A tryptophan sits on a helix at one edge of this binding site, with a lysine a turn away and threonines close by. From there the surface runs across a second helix, rich in small and aliphatic side chains, to a polar loop. The target is SixA, a putative phosphohistidine phosphatase from Elusimicrobium minutum, and the binder is a helical miniprotein of 72 residues. All structures here are computer models, and the effects on binding are predicted from them, not measured.

Target sequence: MIYNLNMTSIIFMRHSYALDALESGAKTDAGRVLSTKGITAAEQASKALELRGVKPVKILSSTLKRAIQTAEITSKHFNVPVKQNIELNGGLPTTKYWQFIKENSVENKTIIVISHNPDISVLISALANEHISLAPAEFAVISFEENFSKAILEPIVKEDLNDVR

Starting binder sequence: MTLEEQVDKFLKFYFKENGNKETIKKDLDKYVKLFREYAKIVEEIQGVKLNVDSHSDEEIKEEMKEKIKELS

Here is the predicted structure of the unmutated complex.
Amino acid sequence: MIYNLNMTSIIFMRHSYALDALESGAKTDAGRVLSTKGITAAEQASKALELRGVKPVKILSSTLKRAIQTAEITSKHFNVPVKQNIELNGGLPTTKYWQFIKENSVENKTIIVISHNPDISVLISALANEHISLAPAEFAVISFEENFSKAILEPIVKEDLNDVR
Amino acid sequence: MTLEEQVDKFLKFYFKENGNKETIKKDLDKYVKLFREYAKIVEEIQGVKLNVDSHSDEEIKEEMKEKIKELS
């Protein structure tokens, strides 16, 4: 799209549907893996992004297995590298979470961030100045003017986000 | 946009997500801290001056208490 040619964009995606720890054969939450539904939903999310003409240059994921799996599916679809980041695991103050994401953005390019609720939903709600809560594999596309001086939320995210309640 | 309006928006966000005003009332120190983080990002992105840092925790708590009553 002409409007995105010279804008920095970030796609904020919640990791996809995961099995609980017992179903995953994991001892802790960190070892939870994507369900079959989660794999399908992540593939569908990647297709939705591609059909919109999104051309990401890299993917940032948390280090948790369910986020890495979501990122690998997305990486295979777009043929871009994944960088795993403990800063995306959850638990940082929102301003530090945002600062990390900004520092890893690429000027006038698009990146994908794959992370966790509540952190990712709180951040995008602050950026958009409205209530947004992501379900698994849902994403928000936000474009920014120079130096992150203004955020522009893409329209389709609102309908996907409102079913949380 | 005023501090009061942003406190209202923030609380409605957490109430909609959690659905329990009693949880917020039990730990106002936590929610003031979360509000300050949220508000700083809103100020950065929207170019508004909420002057969050010029308000004491007690002032923000009092505003939260008033808004929680209104959610009843």
């Amino acid at each position: 799209m002409i409007y995105n040619l010279n804008m920095t964009s970030i796609i904020f995606m919640r990791h996809s549907y995961a099995l609980d720890a017992l179903e995953s054969g994991a001892k802790t939450d960190a070892g939870r893996v994507l369900s079959t539904k989660g794999i399908t939903a992540a593939e569908q999310a990647s297709k939705a992004l591609e059909l919109r003409g999104v051309k990401p240059v890299k993917i940032l994921s948390s280090t948790l297995k369910r986020a890495i799996q979501t990122a690998e599916i997305t990486s295979k679809h777009f043929n871009v590298p994944v960088k795993q980041n403990i800063e995306l695991n959850g638990g940082l103050p929102t301003t530090k979470y945002w600062q990390f994401i900004k520092e890893n953005s690429v000027e006038n390019k698009t990146i994908i961030v794959i992370s966790h609720n509540p952190d990712i939903s709180v951040l995008i709600s602050a950026l958009a100045n409205e209530h947004i809560s992501l379900a698994p594999a849902e994403f928000a596309v936000i474009s920014f003017e120079e130096n992150f001086s203004k955020a522009i939320l893409e329209p389709i995210v609102k309908e996907d986000l409102n079913d949380v309640r | 946009m005023t501090l009061e309006e942003q406190v209202d928006k923030f609380l409605k966000f957490y109430f909609k997500e959690n659905g329990n005003k009693e949880t917020i009332k039990k730990d106002l120190d936590k929610y003031v801290k979360l509000f300050r983080e949220y508000a700083k990002i809103v100020e950065e992105i929207q170019g508004v001056k909420l002057n969050v840092d010029s308000h004491s925790d007690e002032e923000i708590k009092e505003e939260m208490k008033e808004k929680i009553k209104e959610l009843s």

The binder meets the target with two helices. On helix 3, I41 lies beside the tryptophan, target W98, while E44 hydrogen bonds to it and forms a salt bridge with target K102. On helix 1, Q6, F13, K16 and E17 face the target's V122 and the loop from N129 to S133. Every substitution below is in the binder, and each step is made on, and compared with, the best design so far.

Step 1 combines V42H and I45M, and the predicted effect is strongly negative. Both positions are on helix 3, where V42 rests against target A126 and I45 against target L127 and A151. The variant cannot be placed reliably on the target, so its new contacts are unknown. A bulky, polar histidine may be a poor partner for alanine, and methionine is more flexible than isoleucine, but their effects cannot be separated. The starting design stays.

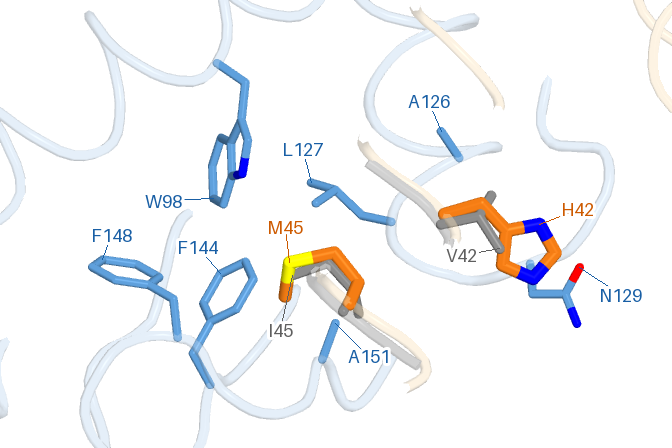
Binder substitutions V42H and I45M near target W98, A126, L127 and A151, with old side chains in gray, new ones in orange and target residues in blue. Each close-up shows one of several predicted models, with close polar atoms joined by dashes; the discussion ignores those that don't recur across predictions.

Step 2 tries K9N on helix 1, with a negative predicted effect. The lysine only grazes target N129, and the asparagine variant has no dependable modelled position. So faint a contact does little to explain the loss. K9 is retained.

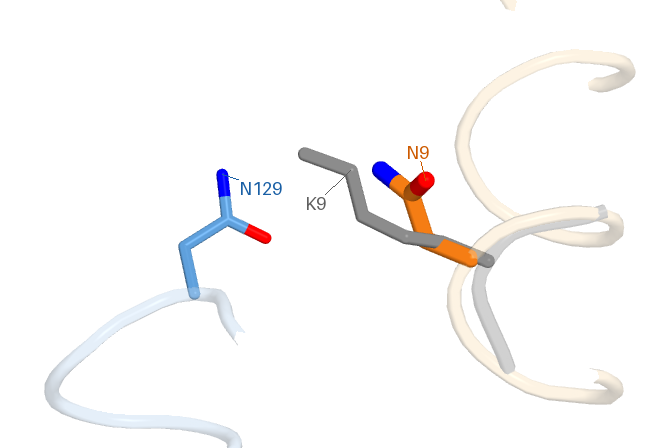
K9N beside target N129, with the variant laid onto the earlier design's pose.

In step 3, K9R comes together with Y38N, and the predicted effect is strongly negative. Arginine preserves the charge at position 9, near target N129. Asparagine, however, removes the helix 3 aromatic ring that covers target S125 and A126. Losing that cover is a plausible cause, though the variant's placement is uncertain and neither substitution is tested alone. Both are dropped.

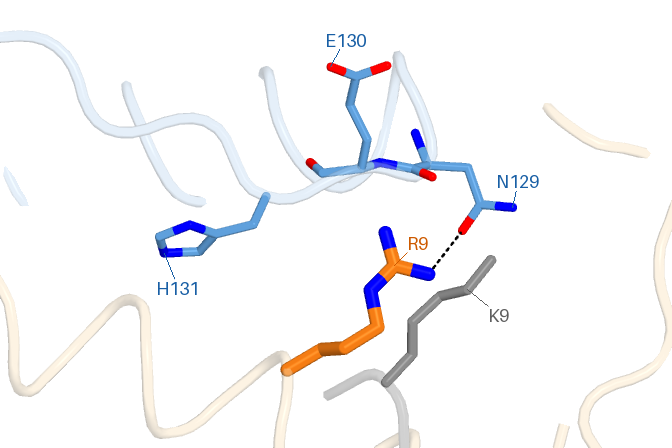
K9R near target N129, E130 and H131.

Step 4 makes I41V, and the predicted effect is positive. Isoleucine reaches target T94, T95, W98, L123, A126 and L127. Valine, one carbon smaller, gives up the two leucines and keeps the rest. Nearby, binder Y38 trades target S125 for V122, and binder Q46 gains a hydrogen bond to the backbone of target A126, while binder E37 and I45 lose some contact. The smaller branched side chain may let helix 3 settle more comfortably, which shows that touching more residues need not mean a better fit. This becomes the best design so far.

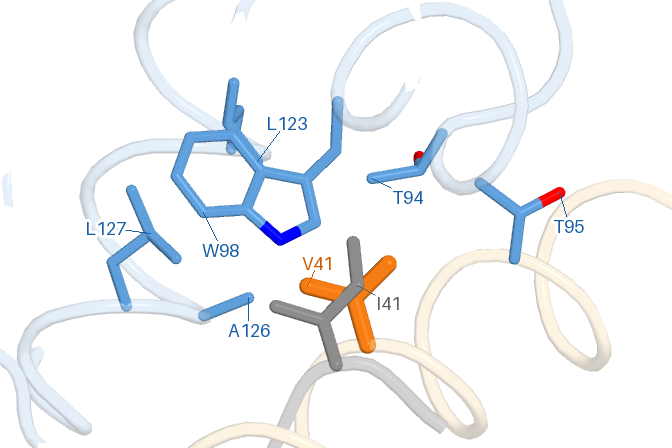
I41V among target T94, T95, W98, L123, A126 and L127.

Step 5 introduces L34E, whose predicted effect is neutral. Neither leucine nor glutamate at this helix 3 position makes lasting contact with the target, which probably explains why so large a chemical change matters so little. Elsewhere, binder I45 regains target A151, and binder Q46 loses its bond to target A126. The substitution is not kept.

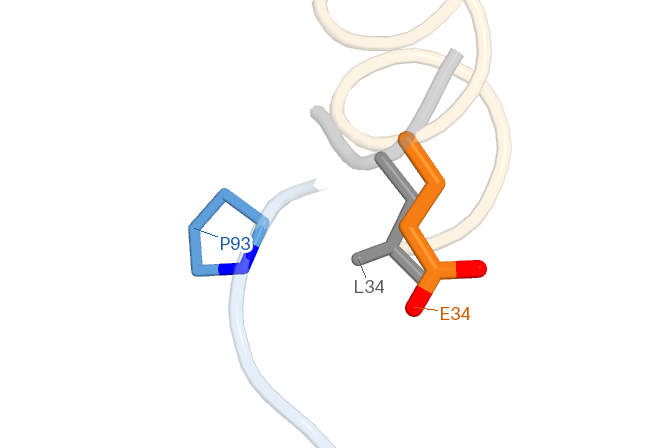
L34E, shown with target P93.

For Y38W with Q46L, in step 6, the predicted effect is strongly negative. Binder Y38 lies against target V122 and A126, while Q46 hydrogen bonds to the backbone of target A126 and L127 and touches N129. No reliable complex emerges for the variant. Tryptophan may be too large for the tyrosine's space, and a leucine side chain cannot form hydrogen bonds, so either could be responsible. Neither is carried forward.

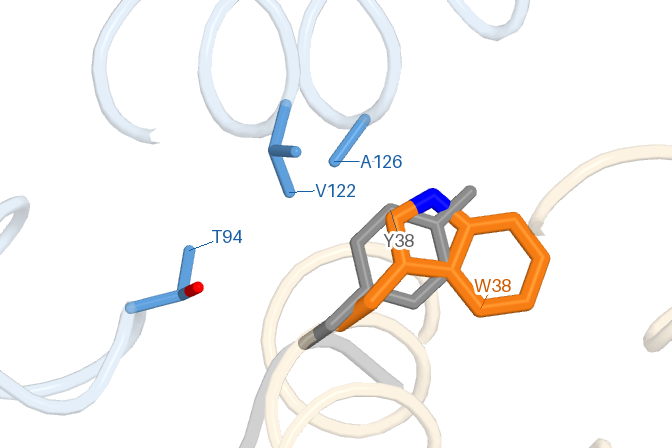
Y38W near target T94, V122 and A126.

Step 7 pairs V41F with I45L, for a strongly negative predicted effect. Binder V41 nestles among target T94, T95, W98 and A126, with I45 next to target W98 and L127. The variant's position on the target is unresolved. Crowding by the phenyl ring would fit the preference for valine over isoleucine, although the differently branched leucine may contribute too. V41 and I45 remain.

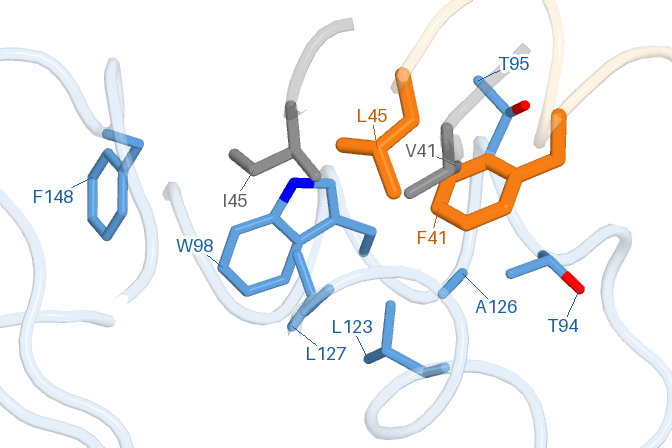
V41F and I45L near target T94, T95, W98, A126 and L127.

With Q46N, step 8 has a neutral predicted effect. The shorter amide still hydrogen bonds to the backbone of target A126 and touches N129, but no longer bonds to L127. Meanwhile, binder I45 picks up target F144, F148 and A151, and binder M1 leaves target N129. The gains and losses seem to balance, suggesting that either amide can serve at this end of helix 3. The design keeps Q46.

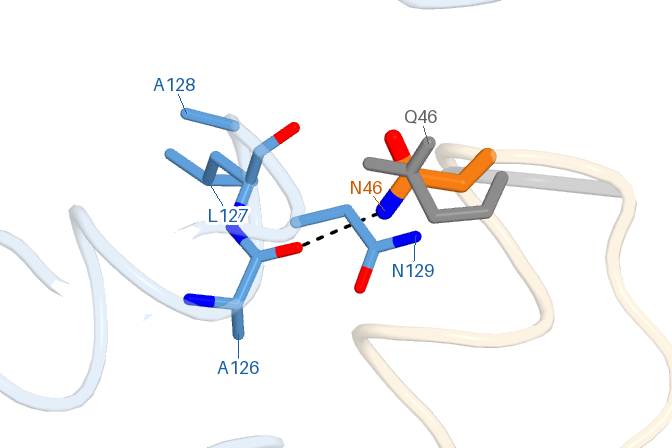
Q46N beside target A126, L127, A128 and N129.

Step 9 brings F13V and V48L, and the predicted effect is positive. On helix 1, phenylalanine spans target S121, V122, S125 and H131, whereas valine touches only S121 and V122. Its binder neighbors now engage the target loop: K12 meets H131, and K9 lies against N129 and hydrogen bonds to its backbone. Binder Q46 loses its bond to target A126. Removing the ring may give helix 1 a closer approach to the loop. Position 48, in a binder loop, has no persistent target contact with either side chain, but an indirect contribution cannot be excluded. Both substitutions enter the best design so far.

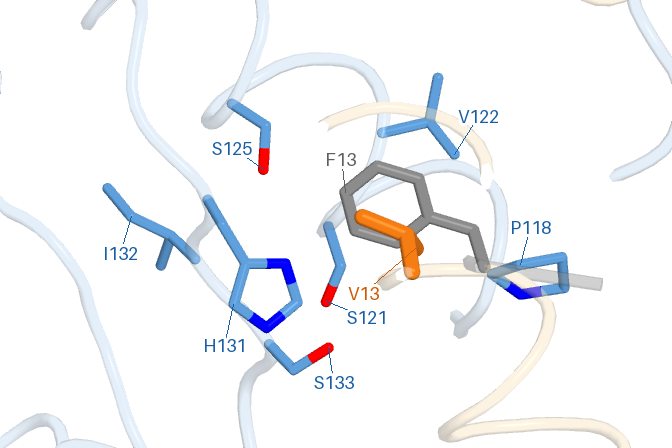
F13V facing target S121, V122, S125 and H131.

Step 10 reverses a charge with K9E, and the predicted effect is strongly negative. By now the lysine hydrogen bonds to target N129, including its backbone, and lies against target E130. Glutamate loses all of this and merely brushes target H131, and binder Q6 also loses its hydrogen bond to N129. Repulsion from the acidic E130 is a likely reason. The lysine stays.

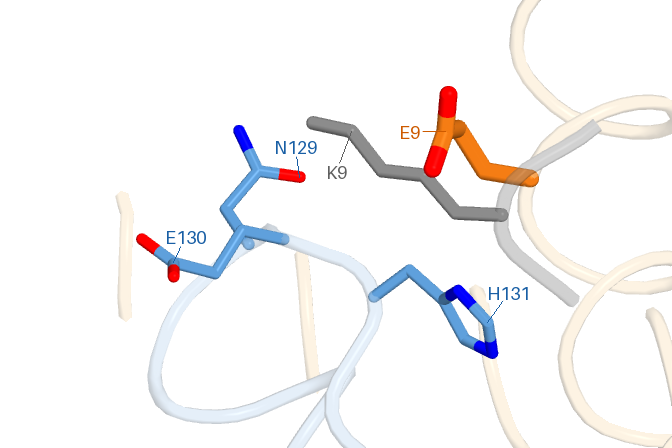
K9E next to target N129, E130 and H131.

In step 11, K9E is accompanied by E37Q, and the pair has a strongly negative predicted effect. Binder E9 makes no sustained target contact, and the bond from Q6 to target N129 again disappears. On helix 3, glutamine reproduces what E37 does, touching target P93, T94 and T95 and hydrogen bonding to T95, backbone included. Since K9E alone is enough for a large predicted loss, this says little about E37Q, except that it offers no rescue. Both are discarded.

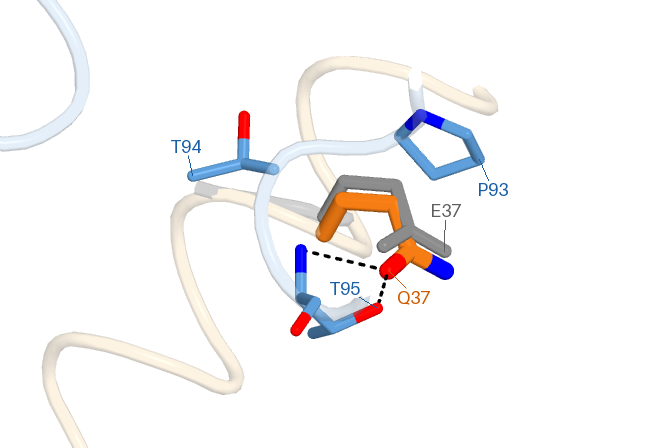
E37Q alongside target P93, T94 and T95.

Step 12 tests E44Y, and its predicted effect is strongly negative. The helix 3 glutamate accepts a hydrogen bond from target W98 and pairs with the positive charge of target K102. Tyrosine can still hydrogen bond to K102, but the salt bridge and the bond to W98 are gone. New contacts from binder I45 to target F144 and A151 apparently cannot compensate. E44 is kept.

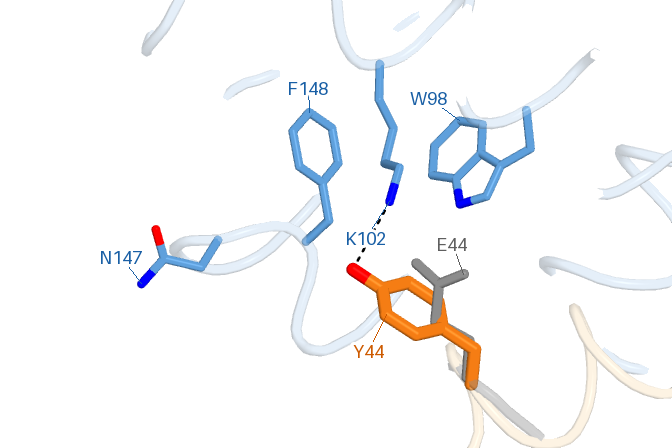
E44Y near target W98 and K102.

V41H follows in step 13, where the predicted effect is strongly negative. Histidine replaces the compact valine among target T94, T95, W98 and A126, and the variant finds no trustworthy placement. Its ring is both larger and more polar, so it probably suits this close-fitting spot badly. Here the substitution is made alone, so the loss does belong to position 41, and valine stays.

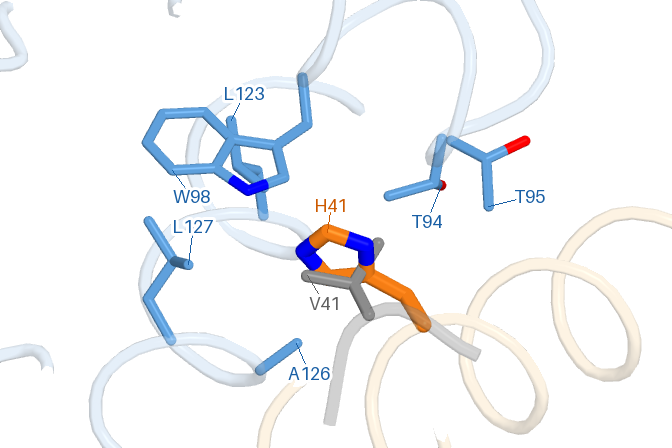
V41H amid target T94, T95, W98 and A126.

Step 14 makes E44F, with a strongly negative predicted effect. Phenylalanine can form neither the hydrogen bond to target W98 nor the salt bridge to target K102, which it only skims. Binder K9 also loosens its contact with target N129. Together with the tyrosine result, this suggests that W98 is best met here through its ring NH, by a carboxylate that also serves K102. The glutamate remains.

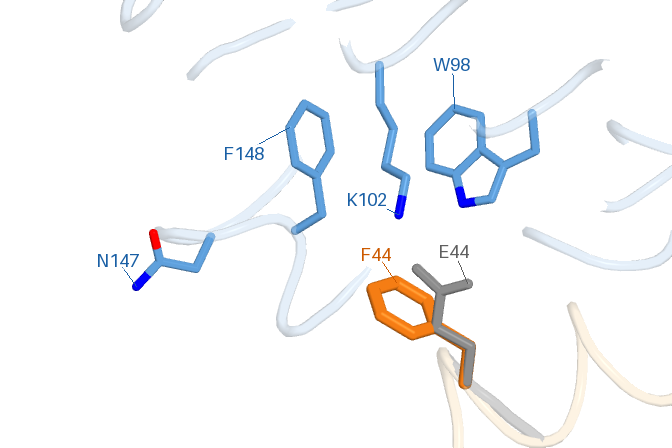
E44F beside target W98 and K102.

For step 15, V13L is combined with Q46E, and the predicted effect is negative. Leucine keeps target S121 and V122 and extends to H131 and S133. Binder K12 loses H131, and binder K9 shifts its backbone hydrogen bonding from target N129 to S125 and E130. Glutamate at 46 touches target N129 just as glutamine does. The longer leucine may disturb the fit along the loop, or the added negative charge may be unwelcome; this pair cannot tell us which. Neither is adopted.

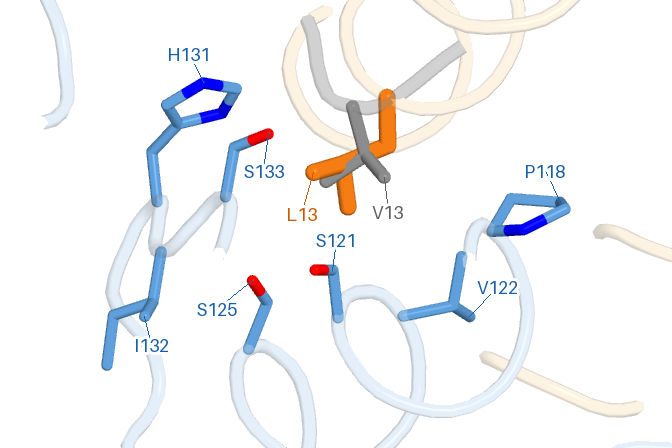
V13L near target S121, V122, H131 and S133.

Step 16 tries V13I, and the predicted effect is neutral. Isoleucine touches the same target residues as valine, S121 and V122, although binder K9, K12 and E37 lose some contact elsewhere. Both side chains branch close to the backbone, and there seems to be room for the extra carbon without any reward for it. V13 is retained.

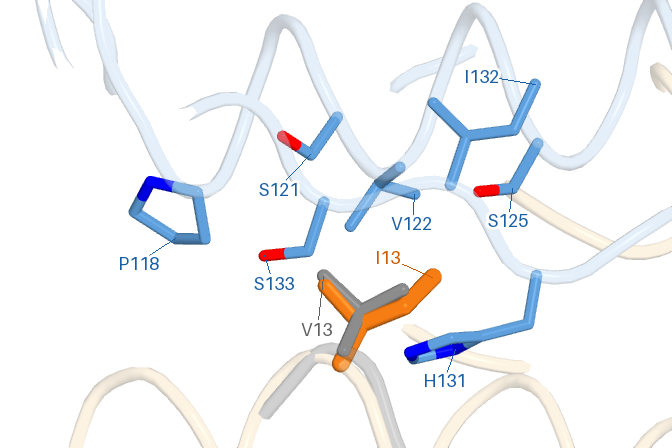
V13I facing target S121 and V122.

Step 17 returns to K9N, and the predicted effect is positive. Lysine's hydrogen bonds to target N129 are lost, but asparagine lies against target E130 and H131 and hydrogen bonds to the backbone of H131. A short, neutral amide is well suited to an exposed backbone group, provided it is held within reach. The same substitution had a negative predicted effect in step 2, before I41V, F13V and V48L were present. Removing F13 from beside H131 may have opened this opportunity, though that link is not tested separately. The variant becomes the best design so far.

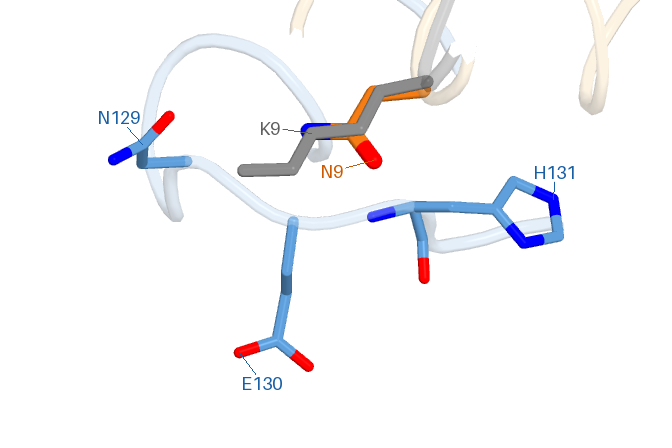
K9N against target N129, E130 and H131.

Step 18 joins K16D with V41I, and the predicted effect is negative. On helix 1, aspartate keeps lysine's contact with target S133 and adds hydrogen bonds to H131 and S133, while the restored isoleucine again reaches target L123. However, binder N9 loses its bond to the H131 backbone, and binder E44 loses its bond to target W98. The result agrees with the earlier preference for valine at 41, but the share due to K16D is unknown. Both are left out.

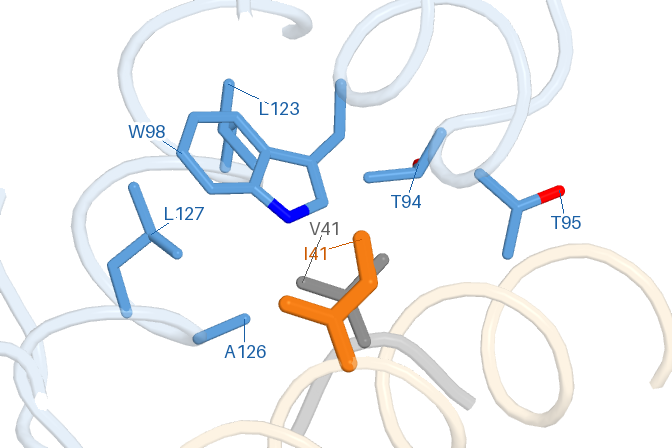
V41I among target T94, T95, W98, L123 and A126.

The best design overall is the one from step 17, carrying K9N, F13V, I41V and V48L. Its predicted binding is far better than that of the starting design, and its interface is modelled with confidence.

Final binder sequence: MTLEEQVDNFLKVYFKENGNKETIKKDLDKYVKLFREYAKVVEEIQGLKLNVDSHSDEEIKEEMKEKIKELS

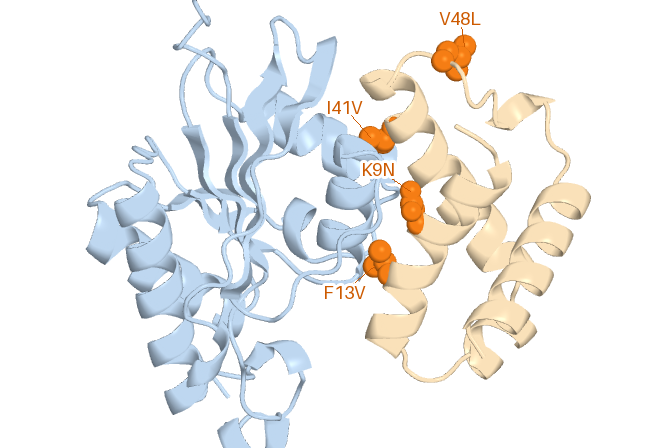
The final complex, with the target in pale blue, the binder in pale orange and the side chains that differ from the start as orange spheres.

On helix 3, the predictions favor a small, branched, nonpolar side chain at binder position 41, where valine fits among target T94, T95, W98 and A126. They also favor glutamate at 44, bridging target W98 and K102. Around these, binder E37 hydrogen bonds to target T95, Y38 and V42 cover target A126, and I45 meets target L127. These supporting residues were changed only in pairs, so their individual requirements are less certain. Either glutamine or asparagine serves at 46.

On helix 1, the predictions favor valine or isoleucine at 13, against target S121 and V122. With V13 and the other retained substitutions in place, they favor asparagine at 9, bonded to the backbone of target H131. Binder Q6 and E17 add polar contacts on either side, with target N129 and with target R14 and N117, respectively. What the predictions discourage is a ring at 41, an aromatic side chain in place of E44, and glutamate at 9 near target E130. This site appears to reward compact side chains and well-placed polar partners more than added bulk.